# Single Substitutions in an Antibody Fv Against CheY

The target is the chemotaxis protein CheY from Sphingobium yanoikuyae, possibly as a single domain.

Target sequence: MNRSILVVEDDPVIAQLLVEMLEQAHYVVDGPHATLSDGVEAVARNMPAGAVLDIRLKREDVGLLADDLELYDIPYLFCSGDCQDFRVRPGG

Starting antibody Fv, each chain numbered sequentially from its first residue: VH: EVQLLESGGRLVQPGGSLTLSCAASGFPFEFYSMSWLRQAPGKGLEWVSGINIDGSSTYYAASVKGRFTISRDNSKNTLYLQMNSLTADDTAVYYCAKLLLFGGGLVYFTYWGQGTLVTVSS VL: DIQMTQSPSTLSASVGDRVNITCRASQSISNYLAWYQQKPGKAPKFLMYKASRLRTGVPSRFSGSGSGTEFTLTISSLQPDDFATYYCQHSSGYPFTFGQGTKVEIK

Folding the sequences together gives this model.
């Protein structure tokens, strides 16, 4: 069963931290993707189980990706690198 | 940013023909179903036509079926509406709209263009 | 075809008022209903899907309710920016139809 988590984040330092945290929690990561458009393409190729989005995307046209995530009932959250919400147990 | 730019609206005589275009940018166009909608002056919104991601399925409102043809060119990120046998009832602002990823039965018009005016008058 | 009927056609209200706009479907559409806002001379803006799910970025004073055949859009405290015409639209199958619109005028 694919448990991939989509990551959309254009800051390479934050993106690396998010990917490492998720992989340590035993998730398969789809990303990082630097743009909303690349994120949508990733969803089209492989529907993720969830997504982590750069909080700065709220200031952009986030509806491009968020509309699709909402309508396919894919949980997502916004993160700025201080993301306590990603601390999940392995297998979880 | 998502942009949808309609063009081609003009004054035409009854019985005439016209092709509208919608140039899309800021999203991967080939993954999205698209629609045309219209609004007559002072009136409400009417869905006109829809097309799936590769053009293999097309849909039409009863009022335009047989007269209008929707098509798309994914290599040019462009949606088209060929309108034939126009009547005064076709006078409206025509909008291009983006639907959901893959479009599978959940039809919400999430982004709209600015519209292009078609006037059918003798 | 599913007919969508909105009421009222026009309403006038003051800033701060709670307003309700209703939309009735001629047959059950479950919760497959969207709401749109349109200001004069502008394209419609998508507000809400699945009858009650607010699009990201829409102010929280907007809320929606209903399922089946009767639906309500509520603005809990009307603001000057909310002057517009509101449309419901069913997404329960082709062809997709809209209500005739409700114009909200701010006194």

Every structure and every binding label here is computed; none was measured.

## Heavy-chain L100D

Assuming the binder acquires heavy-chain L100D, its complex with the target is predicted to be less stable than the parent, the starting design. In the parent, L100 sits in CDR-H3 and rests against target L71, one apolar side chain on another. The model does not place D100 reliably. A likely reason for the loss is that a charged carboxylate is a poor partner for leucine. The parent stays as it is.

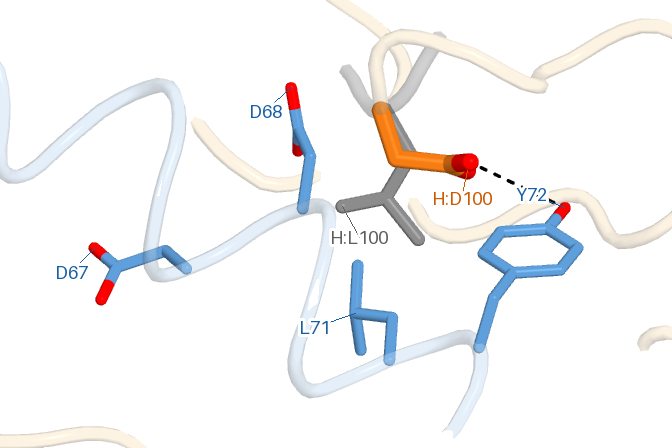
Heavy-chain L100D, with the old side chain in gray, the new one in orange and target residues D67, D68, L71 and Y72 in blue. Throughout, dashed lines are the polar contacts of just the one model drawn; the text follows the consensus of the predictions, so the two can differ.

## Heavy-chain F31I

Binding to the target, given heavy-chain F31I, is predicted to drop below the parent's. F31, in CDR-H1, lies against target E41 and A44. Where I31 would settle is uncertain. Isoleucine is still hydrophobic but smaller and without a ring, so it probably covers these two residues less well. F31 is retained.

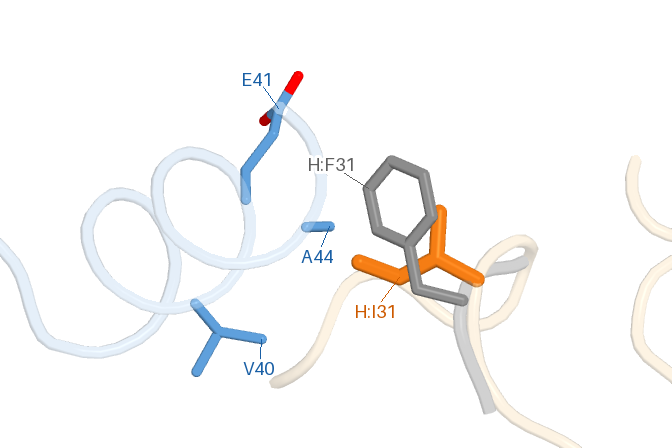
Heavy-chain F31I laid onto the earlier design's pose, near target V40, E41 and A44.

## Heavy-chain Y111D

For the heavy-chain Y111D variant, the predicted strength of binding shrinks. The parent's Y111, in CDR-H3, does several jobs: it hydrogen-bonds to target D61 and to the backbone of target L64, and it packs against D61, G63 and L64. No dependable position emerges for D111. The substitution removes the aromatic ring and hydroxyl and brings a negative charge towards D61, which plausibly repels it. Y111 remains in the parent.

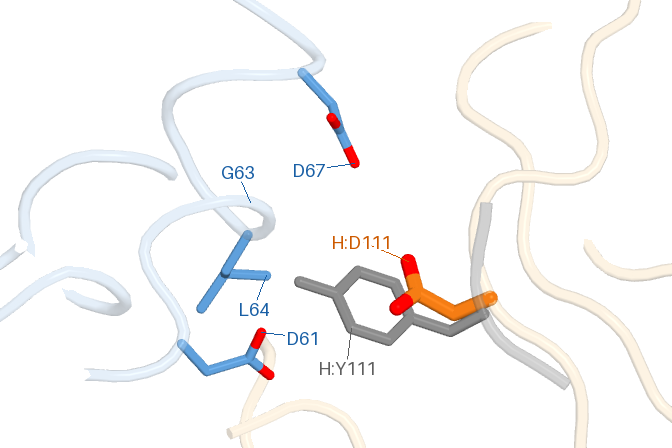
Heavy-chain Y111D laid onto the earlier design's pose, near target D61, G63, L64 and D67.

## Heavy-chain F102L

The binding call for heavy-chain F102L against the target is a predicted loss relative to the parent. F102, in CDR-H3, makes one listed contact, with the small target residue A44. The new leucine is not confidently positioned. It keeps the hydrophobic character but is shorter than phenylalanine, so it may not reach A44 as well. The parent keeps F102.

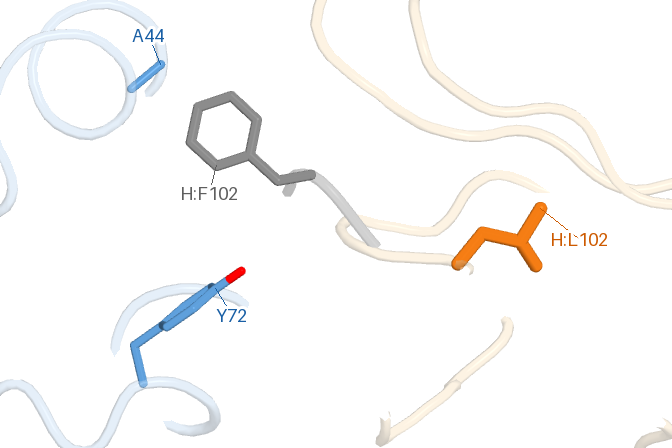
Heavy-chain F102L laid onto the earlier design's pose, near target A44 and Y72.

## Light-chain K50V

Assuming the binder acquires light-chain K50V, the complex is predicted to be far less stable than the parent. K50, in CDR-L2, forms a salt bridge with target D73. V50 has no trustworthy placement, but valine carries no charge and cannot form that bridge. Leaving D73 without its lysine partner is the probable cost. K50 stays.

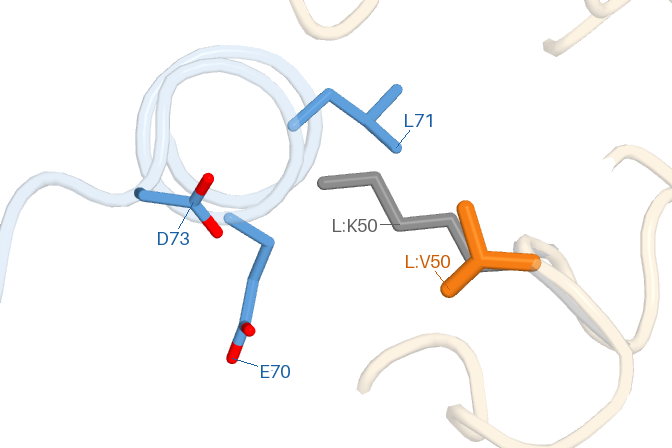
Light-chain K50V laid onto the earlier design's pose, near target E70, L71 and D73.

## Heavy-chain F27Y

Binding to the target, given heavy-chain F27Y, is expected to fall below the parent's. F27, in CDR-H1, packs against target L64. The contacts of Y27 cannot be read with confidence. Tyrosine keeps the ring and adds a polar hydroxyl, which may be unwelcome beside leucine. The parent carries on with F27.

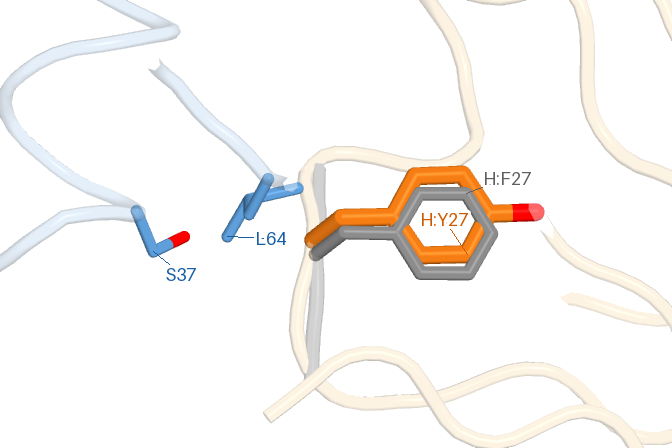
Heavy-chain F27Y laid onto the earlier design's pose, near target S37 and L64.

## Heavy-chain Y32F

For the heavy-chain Y32F variant, the strength of binding is predicted to shrink compared with the parent. Y32, in CDR-H1, packs against target V40 and D68 and also hydrogen-bonds to D68. The pose of F32 is unclear. Phenylalanine preserves the ring but lacks the hydroxyl, so the hydrogen bond to D68 is the likely casualty. Y32 is kept.

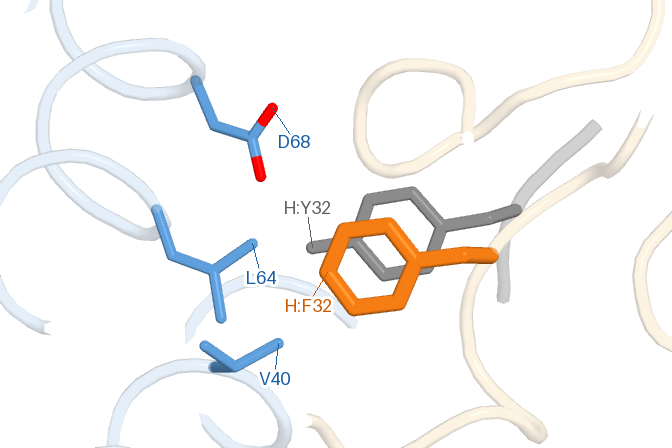
Heavy-chain Y32F, with target V40, L64 and D68.

## Heavy-chain T110I

The binding call for heavy-chain T110I is a predicted loss against the parent. T110, in CDR-H3, packs against target D67. The model gives no firm location for I110. Threonine's hydroxyl makes it tolerable company for a charged aspartate; isoleucine is larger and wholly apolar, which probably suits D67 less. The parent is unaltered.

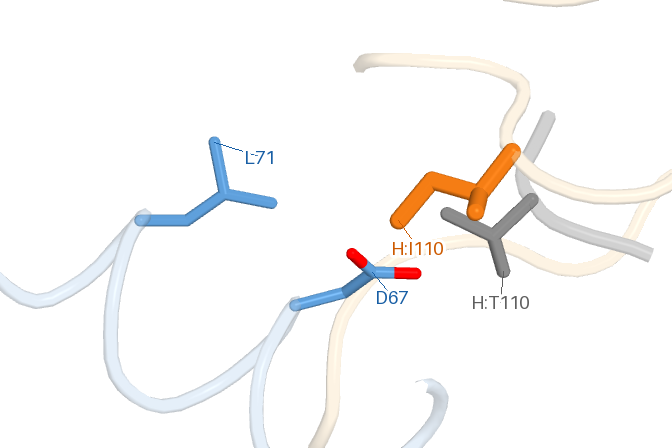
Heavy-chain T110I, with target D67 and L71.

## Light-chain R55Y

Assuming the binder acquires light-chain R55Y, the complex is predicted to be less stable than the parent. R55, in CDR-L2, packs against target D67 and forms a salt bridge with it. Y55 is not resolved with any certainty. Tyrosine is polar at its tip but uncharged, so the attraction between opposite charges is presumably what goes missing. R55 remains.

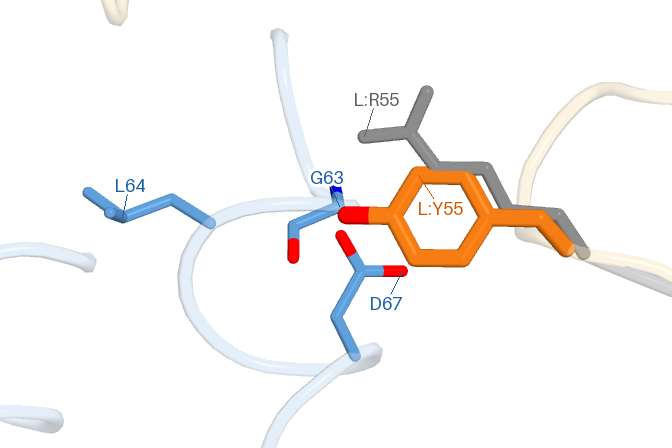
Light-chain R55Y laid onto the earlier design's pose, near target G63, L64 and D67.

## Heavy-chain P28N

Binding to the target, given heavy-chain P28N, is predicted to decline from the parent's level. P28, in CDR-H1, packs against target V40. Nothing firm can be said about where N28 points. Asparagine replaces an apolar surface with a polar amide, a weaker match for valine, and that may account for the result. P28 stays in the parent.

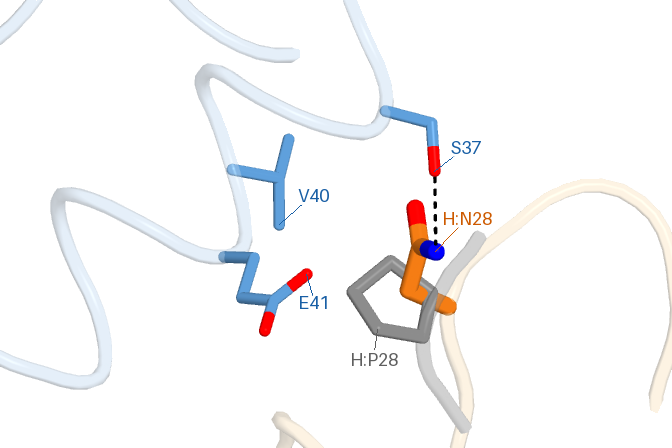
Heavy-chain P28N, with target S37, V40 and E41.

## Light-chain T56I

For the light-chain T56I variant, the predicted strength of binding grows beyond the parent's. T56, in CDR-L2, packs against target V62 and hydrogen-bonds to target Y76. I56 gives up that hydrogen bond but packs against V62, A66 and F78. The broader hydrophobic contact appears to outweigh the lost polar one. T56I is carried forward, and the variant containing it becomes the parent.

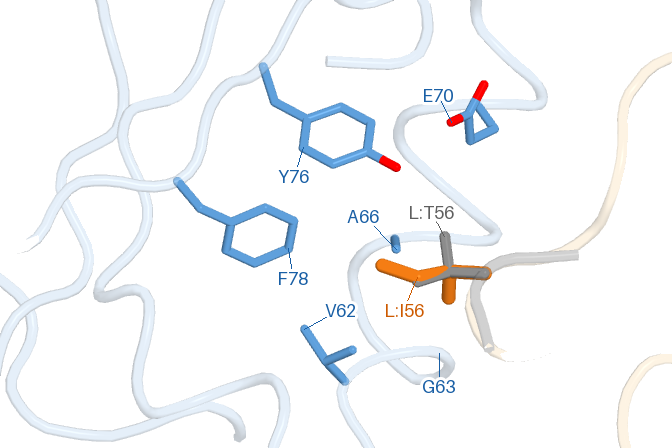
Light-chain T56I, with target V62, G63, A66, E70, Y76 and F78.

## Light-chain R55F

The binding call for light-chain R55F is a large predicted loss against the new parent. R55 again begins with its packing and salt bridge to target D67. The modelled position of F55 is not reliable. Like tyrosine at this position, phenylalanine has no positive charge to offer D67; it also lacks any polar group, which may add to the penalty. The parent retains R55 and I56.

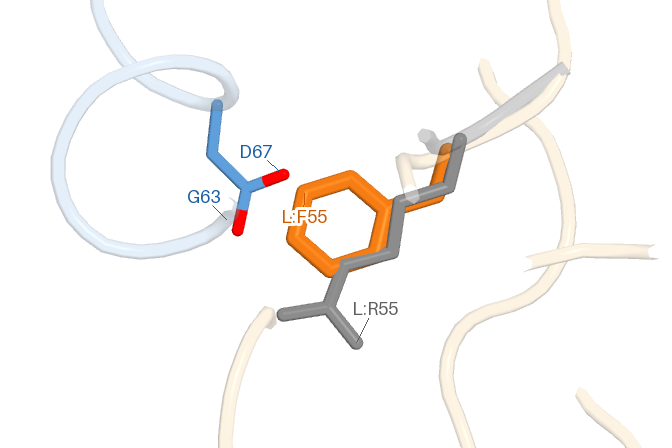
Light-chain R55F laid onto the earlier design's pose, near target G63 and D67.

## Heavy-chain L101I

Assuming the binder acquires heavy-chain L101I, the complex is predicted to be less stable than the parent. L101, in CDR-H3, packs against target V43, A44 and D68, while its backbone hydrogen-bonds to D68 and Y72. I101 keeps the A44 and D68 packing and the backbone bond to D68, but loses V43 and the bond to Y72. Elsewhere, light-chain Y49 loses a hydrogen bond to target E70 and light-chain R53 a salt bridge to it. The two side chains are equal in size, so the difference in branching may be what matters. L101 stays.

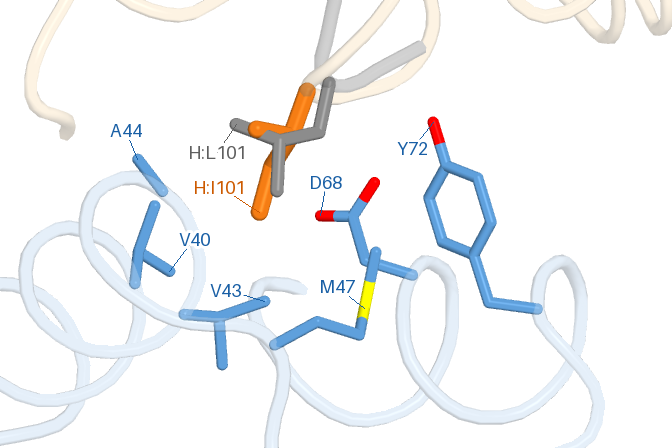
Heavy-chain L101I, with target V40, V43, A44, M47, D68 and Y72.

## Heavy-chain F102M

Binding to the target, given heavy-chain F102M, is predicted to stay about level with the parent's. F102 packs against target A44, and so does M102. Methionine is longer than leucine and hydrophobic, so reach may matter more here than an aromatic ring. With no predicted advantage, the substitution is not carried forward.

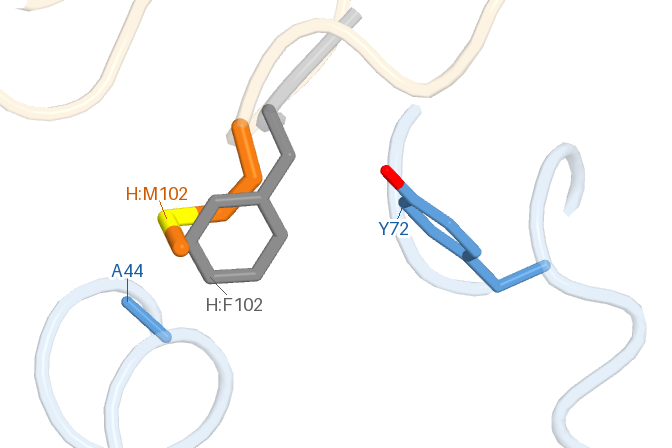
Heavy-chain F102M, with target A44 and Y72.

## Heavy-chain Y32D

For the heavy-chain Y32D variant, the predicted strength of binding shrinks greatly relative to the parent. Y32 packs against target V40 and D68 and hydrogen-bonds to D68. D32 has no well-defined contacts in the model. Aspartate discards the ring and sets a negative charge near the negative D68, so repulsion is a reasonable inference. Y32 is retained.

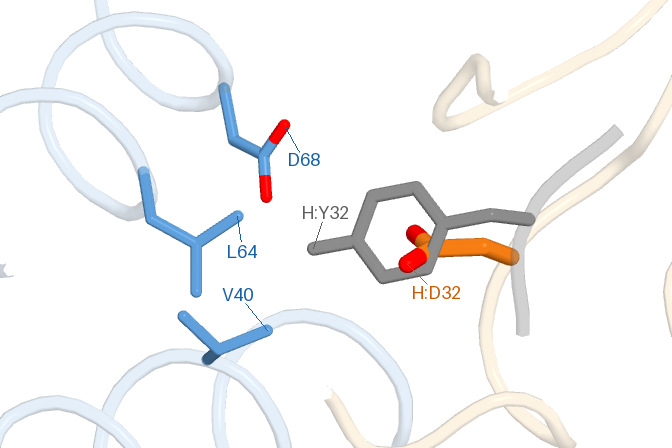
Heavy-chain Y32D, with target V40, L64 and D68.

## Heavy-chain Y111M

The binding call for heavy-chain Y111M is a large predicted loss against the parent. Y111 supplies hydrogen bonds to target D61 and the L64 backbone, plus packing on D61, G63 and L64. The placement of M111 is too uncertain to interpret. Methionine is hydrophobic but has neither ring nor hydroxyl, so it probably cannot replace tyrosine's combined role. Y111 stays.

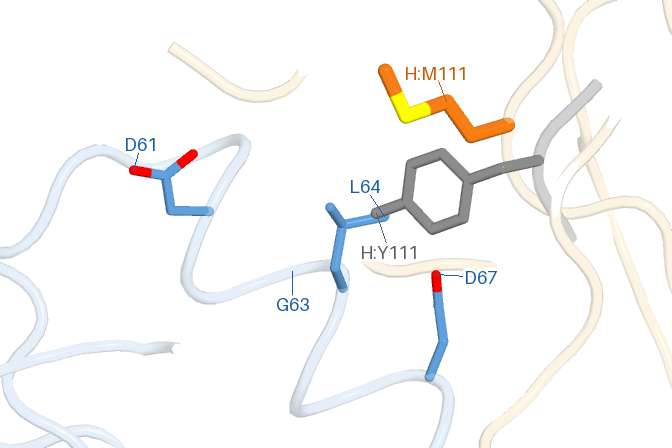
Heavy-chain Y111M, with target D61, G63, L64 and D67.

## Heavy-chain G104D

Assuming the binder acquires heavy-chain G104D, the complex is predicted to be far more stable than the parent. G104, in CDR-H3, only grazes target Y72, and D104 makes no steady target contact itself. The changes lie elsewhere. Heavy-chain P28 gains packing on target S37, heavy-chain L100 on Y72, and light-chain Y49 a hydrogen bond to D67. Meanwhile heavy-chain L101 loses its packing on V43 and A44 and its backbone bond to D68. These mixed contacts do not explain so large a gain. G104D joins T56I in the parent.

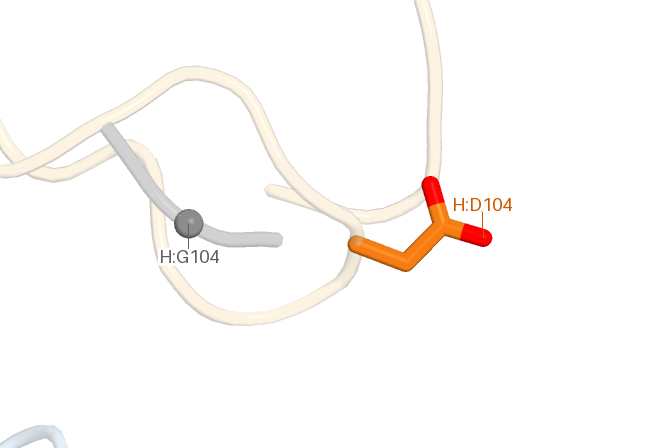
Heavy-chain G104D, with the old binder laid onto the new pose and no target residue close enough to be drawn.

## Light-chain I56V

Binding to the target, given light-chain I56V, is predicted to drop steeply from the parent's. I56 packs against target V62 and F78. V56 is not placed with confidence. Valine is also hydrophobic but smaller, so it probably fills the space beside these residues less completely. I56 is kept.

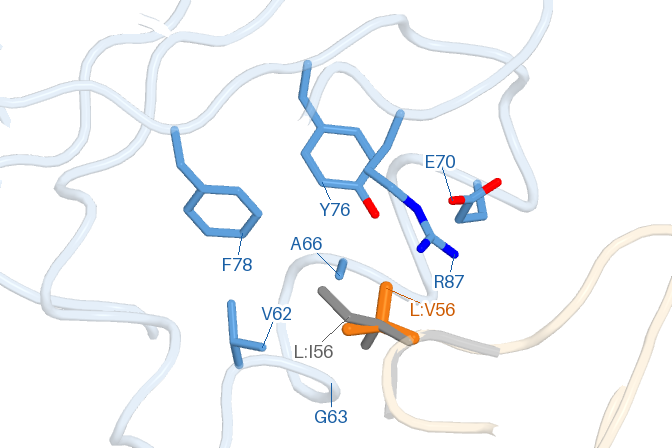
Light-chain I56V laid onto the earlier design's pose, near target V62, G63, A66, E70, Y76, F78 and R87.

## The Design with Light-chain T56I + Heavy-chain G104D

The overall best variant carries these two substitutions and is predicted to bind far better than the starting design, though its modelled interface is only moderately confident.

Final sequence: VH: EVQLLESGGRLVQPGGSLTLSCAASGFPFEFYSMSWLRQAPGKGLEWVSGINIDGSSTYYAASVKGRFTISRDNSKNTLYLQMNSLTADDTAVYYCAKLLLFGDGLVYFTYWGQGTLVTVSS VL: DIQMTQSPSTLSASVGDRVNITCRASQSISNYLAWYQQKPGKAPKFLMYKASRLRIGVPSRFSGSGSGTEFTLTISSLQPDDFATYYCQHSSGYPFTFGQGTKVEIK

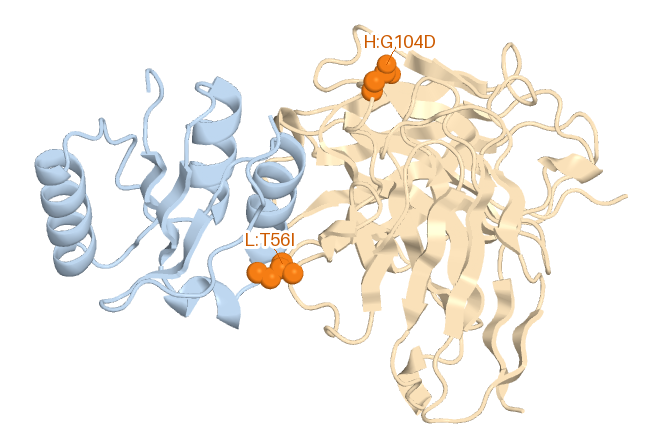
The whole final complex, with the target in pale blue, the binder in pale orange and the side chains that differ from the start as orange spheres.

## What This Target Wants from a Binder

The predictions favor a binder that answers this target's acidic residues with positive charge or hydroxyl groups, and its apolar residues with well-sized hydrophobic side chains.

In the light chain, position 50 favors lysine, facing D73, and position 55 favors arginine, facing D67; the uncharged replacements tried at both are predicted to lose binding. Position 56 favors isoleucine beside V62 and F78. Threonine and valine both fare worse in direct comparison with it, so hydrophobicity and size both seem to count.

In the heavy chain, Y32 and Y111 combine a ring with a hydroxyl, and no replacement tried at either matches them. Positions 27, 28 and 100 favor their original apolar residues, F, P and L, near L64, V40 and L71. F31 is preferred to isoleucine, L101 to isoleucine, and T110 to isoleucine beside D67. Position 102 accepts phenylalanine or methionine, but not leucine as readily.

The main thing to avoid is a negative charge at heavy-chain positions 32, 100 or 111. That caution does not extend to the whole CDR-H3 loop: G104D is predicted to help greatly while making no steady target contact, for reasons the model leaves open.